# A helical minibinder against a bacterial DUF309 domain-containing protein

The starting design is an 86-residue minibinder that lies against a helical face of a bacterial DUF309 domain-containing protein, using its third and fourth helices and the loop between them. Structures and binding outcomes here all come from computation, not from experiment.

Target sequence: MRLLLVNEKENISRLFHAGLGHYHSKNFFDAHEVWEELWSEYYLADRKFIQGLIQLSVSFVHLENGNVKGAKSLLKKCREKFESFSGIQRGINMKVLLESIEQVHTAYEAEDFPNDFDWDLVPVLE

Starting binder: DDDDDDEDEELEREVERLAREYLFDPSAMRRFEEARREYREAVEEGDPEAVREALRELMFLGHFFEDDEEAERYKRLVYRLLKRYQ

Predicted starting complex, target first:
Amino acid sequence: MRLLLVNEKENISRLFHAGLGHYHSKNFFDAHEVWEELWSEYYLADRKFIQGLIQLSVSFVHLENGNVKGAKSLLKKCREKFESFSGIQRGINMKVLLESIEQVHTAYEAEDFPNDFDWDLVPVLE
Amino acid sequence: DDDDDDEDEELEREVERLAREYLFDPSAMRRFEEARREYREAVEEGDPEAVREALRELMFLGHFFEDDEEAERYKRLVYRLLKRYQ
Repeated sequence: MRLLLVNEKENISRLFHAGLGHYHSKNFFDAHEVWEELWSEYYLADRKFIQGLIQLSVSFVHLENGNVKGAKSLLKKCREKFESFSGIQRGINMKVLLESIEQVHTAYEAEDFPNDFDWDLVPVLE
Repeated sequence: DDDDDDEDEELEREVERLAREYLFDPSAMRRFEEARREYREAVEEGDPEAVREALRELMFLGHFFEDDEEAERYKRLVYRLLKRYQ
């Protein structure tokens, strides 16, 4: 079996973009699984950023499962990870992402949460 | 071979230790015990898809840990087990 450096870069890109596809389709469990594989299998200079994406996705998985405490905990954790980054990371505007996460945080703290959570608040990763 | 079996047993013990120490939510602990039982049964039966399914559940339970560093350690150990069945 042959392993090339180009193959590793292709695998990293493939996994990252597969996770984006799942995330944008609101398949948050699948997004987190693919990004867990990326995080676990490869050395990444920006592994903290990938951890943030995983935790963001899992926040929504917890919410879908009725785990309000888990949803809030993971949102806080991902925000802490993303605050270490600025500008454009893997094609994603960090200022826009952090602003979107603040809107989710505000919704998570609303008196009627989790009732009628507005899923259009899910941050767009672009 | 024998080295792989010893490594797996060590990984399994450490996964259990971390879960018992850091996974305090009773419903998450019940899910952990169920997934661990399913993992052992699937290994005994030689059913690799069932093994992978149980290990994916164990991976996910790392997100119920309060401590990020221990959650990362836990998930890395589970991932090493999962790798054997991909």

On binder helix 3, F60 nestles among target F29, H32, V58, V61 and H62, with H63 and F64 alongside. The loop backbone hydrogen-bonds to target K77, and helix 4 runs from target K77 and K81 past W39 to E41. Each mutant is built on and compared with the template, meaning the best design so far. Swaps always refer to binder residues.

## F60L, E72R and Y79N

This mutant is predicted to diminish binding sharply and has no reliable pose. It removes the F60 ring from its largely hydrophobic site, reverses the charge beside target W39 and Q51, and shrinks the residue lying on target S40 and E41. Any of these could be responsible.

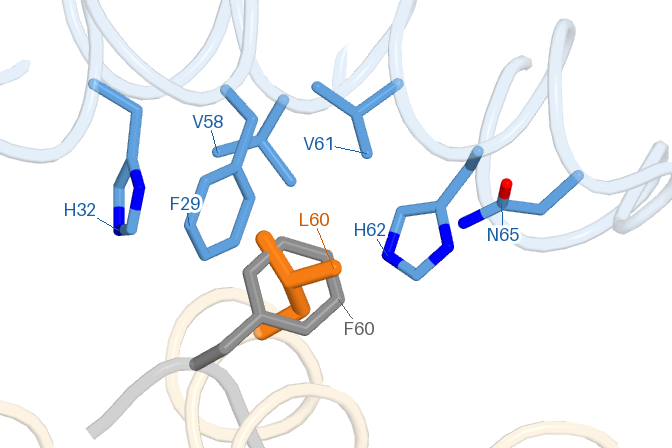
F60L is shown with target F29, H32, V58, V61 and H62, with the old side chain gray, the new one orange and target residues blue. These views use one predicted model apiece and draw its polar contacts as dashes; the discussion ignores those that don't recur across predictions.

## E72K

Alone, E72K is predicted to diminish binding greatly. The glutamate rests on target W39 and hydrogen-bonds to Q51, whereas the lysine mutant cannot be placed with confidence. A positive charge seems poorly suited to this spot.

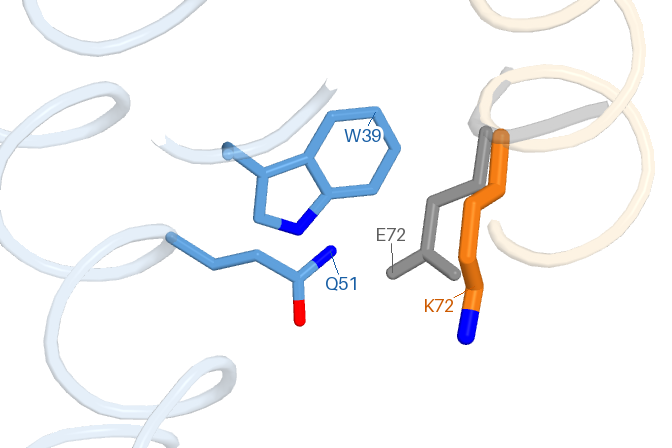
E72K, overlaid on the template's pose, is shown with target W39 and Q51.

## D68E

A steep drop in predicted binding follows D68E, and the pose becomes uncertain. On helix 4, the aspartate hydrogen-bonds to target Q55 and forms salt bridges with K77 and K81. Glutamate keeps the charge, so its extra methylene probably misplaces the carboxylate.

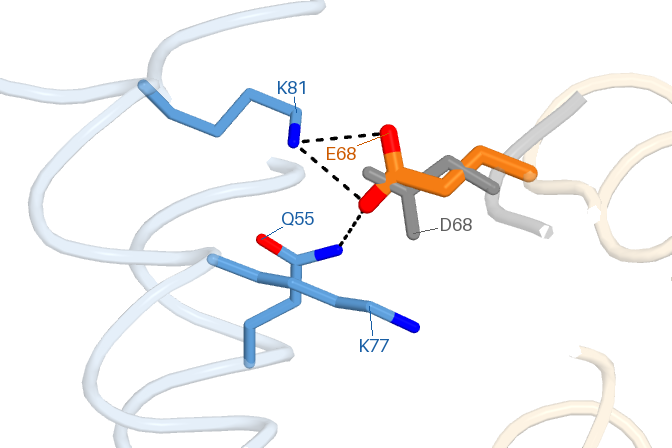
D68E is shown with target Q55, K77 and K81.

## E72D and Y79W

These swaps are predicted to boost binding, and the mutant becomes the template. D72 preserves the contacts with target W39 and Q51 on a shorter side chain. W79 still touches target S40 and hydrogen-bonds to E41, while its packing shifts from E41 toward E37. The broader indole may cover this helix better, but neither swap is tested alone.

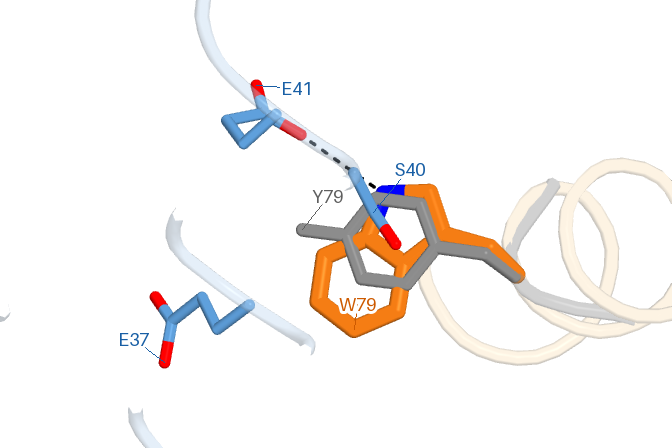
Y79W is shown with target E37, S40 and E41.

## K83Y

Tyrosine at position 83, late in helix 4, is predicted to diminish binding. The ring leans on target E41 but cannot replace the lysine's salt bridge to it, suggesting that charge matters more than bulk here.

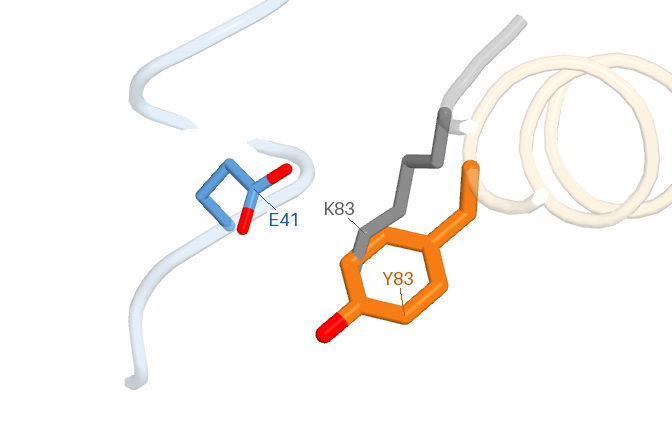
K83Y is shown with target E41.

## D72L and W79N

The pair is predicted to diminish binding heavily, leaving no dependable pose. Leucine cannot hydrogen-bond to target Q51 as D72 does, and asparagine offers far less surface than W79 to target E37 and S40. The two effects cannot be separated.

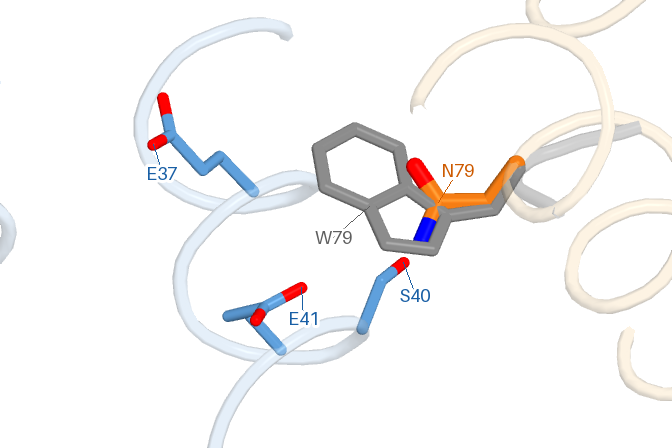
W79N, overlaid on the template's pose, is shown with target E37, S40 and E41.

## H63W, F65Y and R76Y

Predicted binding falls steeply with these aromatic swaps, and the placement is unresolved. In the template, H63 hydrogen-bonds to target E36 and touches V58, the F65 backbone bonds to target K77, and R76 lies on target W39. Tryptophan may crowd the histidine's site, although either tyrosine could contribute.

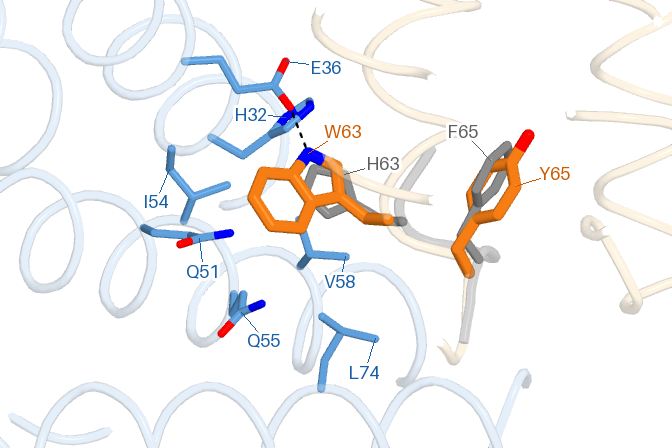
H63W and F65Y are shown with target H32, E36, Q51, I54, Q55, V58 and L74.

## R56N

R56N is predicted to diminish binding. From helix 3, the template's arginine forms a salt bridge with target E33, while the short, neutral asparagine makes no lasting contact. Losing that charge pair is the likely cost.

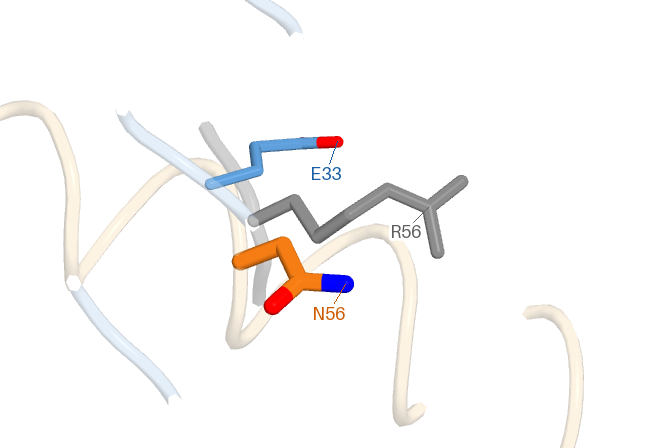
R56N is shown with target E33.

## F60Y, F64I and D72N

Together these are predicted to diminish binding severely, with no trustworthy pose. They add a hydroxyl to the enclosed F60 ring, remove the ring resting on target H62, and neutralize the acid beside target Q51. No single cause stands out.

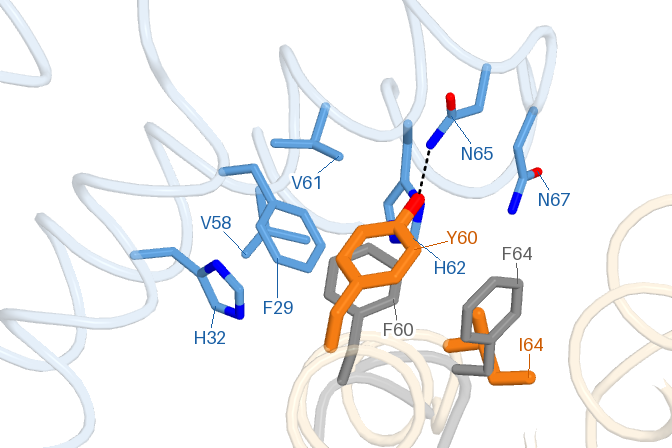
F60Y and F64I are shown with target F29, H32, V58, V61, H62 and N67.

## M59L, F60Y and K75R

This combination is predicted to diminish binding. L59 still touches target E36, and R75 keeps the salt bridge to E36 while also lying on W39. Y60 retains target F29, H32 and V61 but loses V58 and H62. That makes the hydroxyl the likeliest, though unproven, culprit.

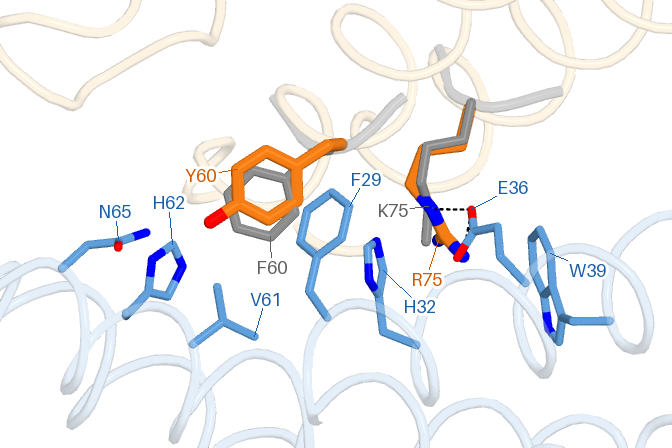
F60Y and K75R are shown with target F29, H32, E36, W39, V61 and H62.

## R76L

R76L is predicted to boost binding and is carried into the template. The arginine lies on target W39 but brings its positive charge close to target R47. Leucine keeps the W39 contact and adds S40, so the gain plausibly reflects less repulsion and a snugger nonpolar fit.

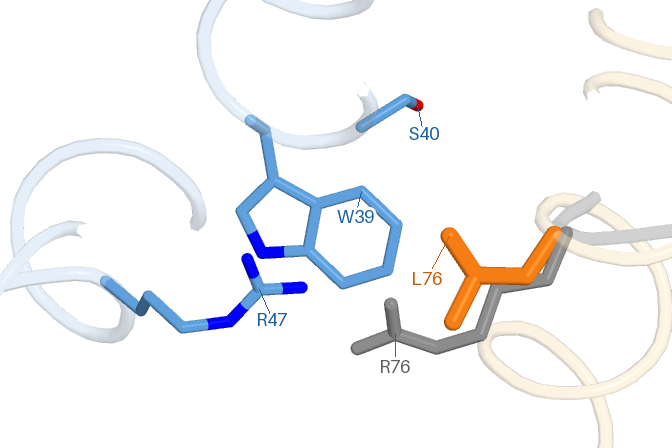
R76L is shown with target W39, S40 and R47.

## M59S, F64V and E66S

A large loss of predicted binding accompanies these smaller side chains. S59 only grazes target E36, V64 hardly reaches target H62, and position 66 loses its backbone hydrogen bond to target K77. Binder K75 also stops packing against E36, so the interface appears to loosen in several places.

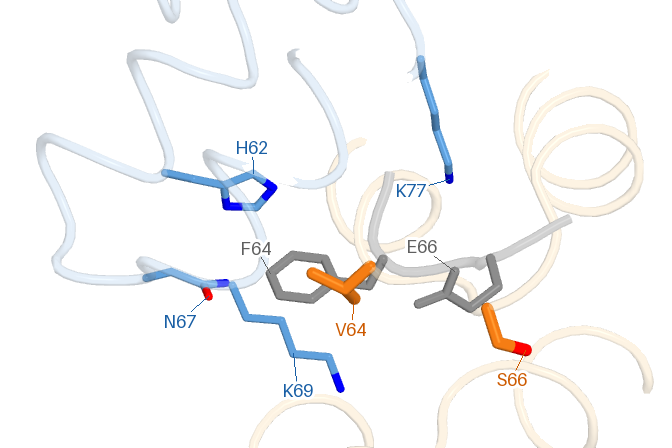
F64V and E66S are shown with target H62, N67, K69 and K77.

## M59Y and K83N

The mutant is predicted to diminish binding markedly and lacks a credible pose. A rigid ring replaces the flexible methionine on target E36, and asparagine gives up the salt bridge to target E41. The latter echoes K83Y, although crowding at position 59 may add to it.

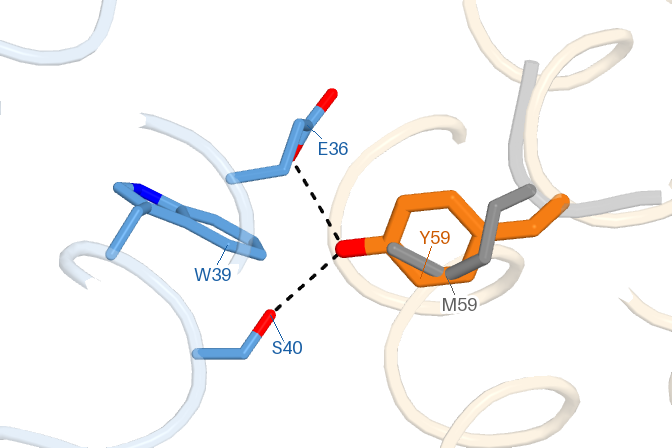
M59Y is shown with target E36, W39 and S40.

## F64D and L82I

These swaps leave predicted binding about unchanged, and the template stays. D64 has little of the phenylalanine's contact with target H62, and position 82 makes no persistent contact as either residue. Binder W79 also stops packing on target E41. The lack of a penalty suggests that the F64 ring is dispensable.

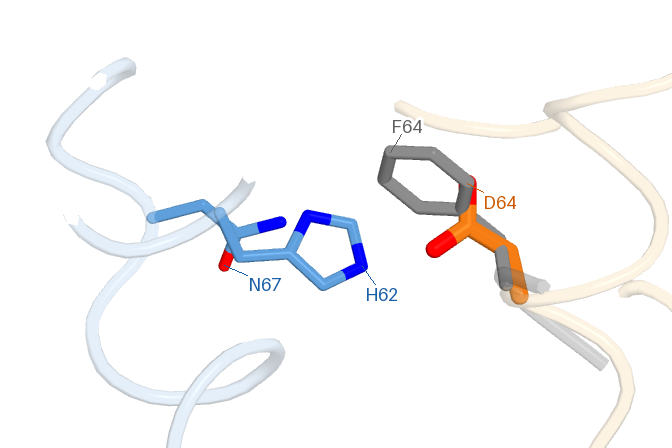
F64D is shown with target H62 and N67.

## F60Y, F64V and E66A

This set is predicted to diminish binding drastically, and no pose is well supported. It alters both rings that touch target H62 and the loop residue whose backbone bonds to target K77. Since position 64 tolerates aspartate, F60Y is a stronger suspect than F64V, but none of the swaps is isolated.

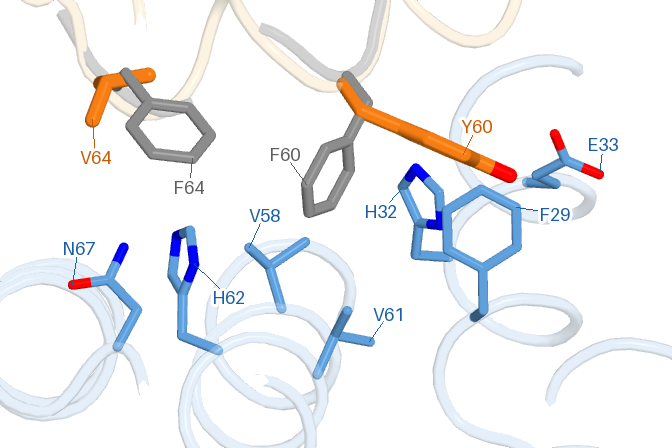
F60Y and F64V, overlaid on the template's pose, are shown with target F29, H32, E33, V58, V61, H62 and N67.

## K75F and W79I

Predicted binding is much weaker with this pair, and the binder's position is uncertain. Phenylalanine cannot form the K75 salt bridge to target E36 and may be bulky beside target W39. Isoleucine lacks both the indole's spread over target E37, S40 and E41 and its hydrogen bond to E41.

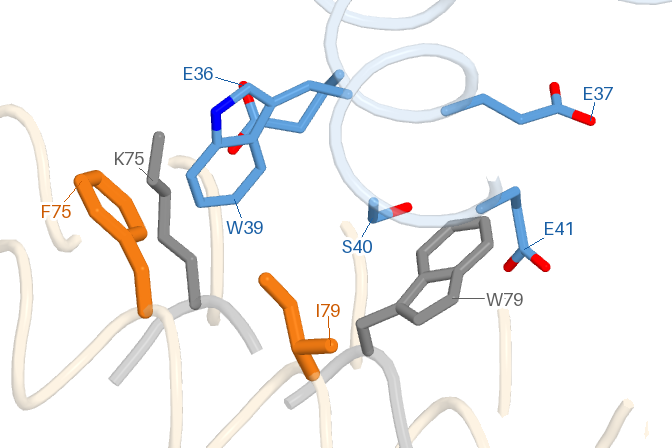
W79I and K75F are shown with target E36, E37, W39, S40 and E41.

## S27K and D68E

The two swaps are predicted to diminish binding. Position 27, on helix 2, has no stable target contact before or after. E68 hydrogen-bonds to target Q55 and keeps the K81 salt bridge, but the bridge to K77 is lost, as is the bond from the binder's E66 backbone to K77. As with D68E alone, the longer acid seems to fit less well.

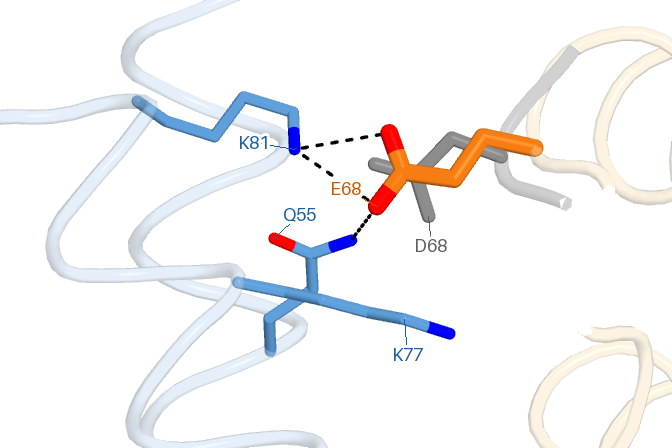
D68E is shown with target Q55, K77 and K81.

## M59R, R73E and K75L

This mutant is predicted to boost binding and becomes the template. R59 turns a packing contact with target E36 into a salt bridge, while L75 gives up its own bridge and only brushes E36 and W39. Position 73 still has no regular target contact. Binder R56 regains its bridge to target E33, and binder H63 adds a backbone hydrogen bond with target H62. Pairing E36 from helix 3 may seat that helix better, though the credit cannot be divided.

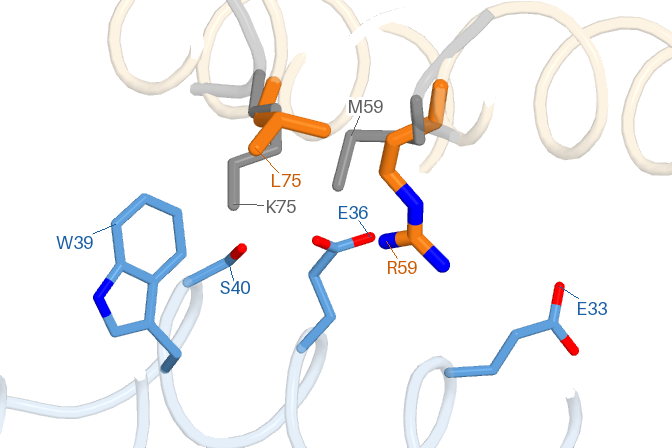
M59R and K75L are shown with target E33, E36, W39 and S40.

## The final design and what the target favors

The best design carries M59R, E72D, R73E, K75L, R76L and Y79W. It has a confidently modelled interface and is predicted to bind far better than the start.

Final binder: DDDDDDEDEELEREVERLAREYLFDPSAMRRFEEARREYREAVEEGDPEAVREALRELRFLGHFFEDDEEADEYLLLVWRLLKRYQ

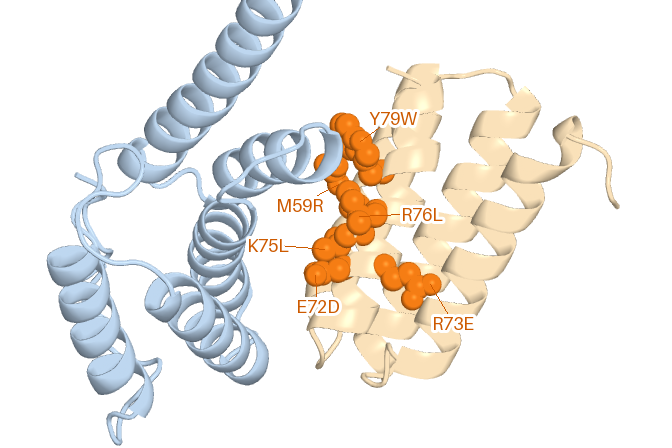
The final complex is shown with the target pale blue, the binder pale orange and the changed side chains as orange spheres.

The predictions favor positive binder residues along the target's acidic stripe: R56 for E33, R59 for E36 and K83 for E41. The lysine at 75 appears expendable when R59 is present. Acids are preferred elsewhere, with a short aspartate at 68 for target Q55, K77 and K81, and aspartate or glutamate at 72 beside target W39 and Q51.

For packing, the models favor phenylalanine at 60 in the site formed by target F29, H32, V58, V61 and H62, leucine at 76 on target W39 and S40, and a large hydrogen-bonding aromatic such as tryptophan at 79. Binder H63 and the loop's backbone bonds to target K77 persist in the final design, while position 64 looks more forgiving.

The predictions argue against a positive charge at 72 or 76, a longer acid at 68, and neutral residues at 56 or 83. Replacing F60 or shrinking residue 79 also appears unfavorable, although that evidence comes only from mutants with several swaps.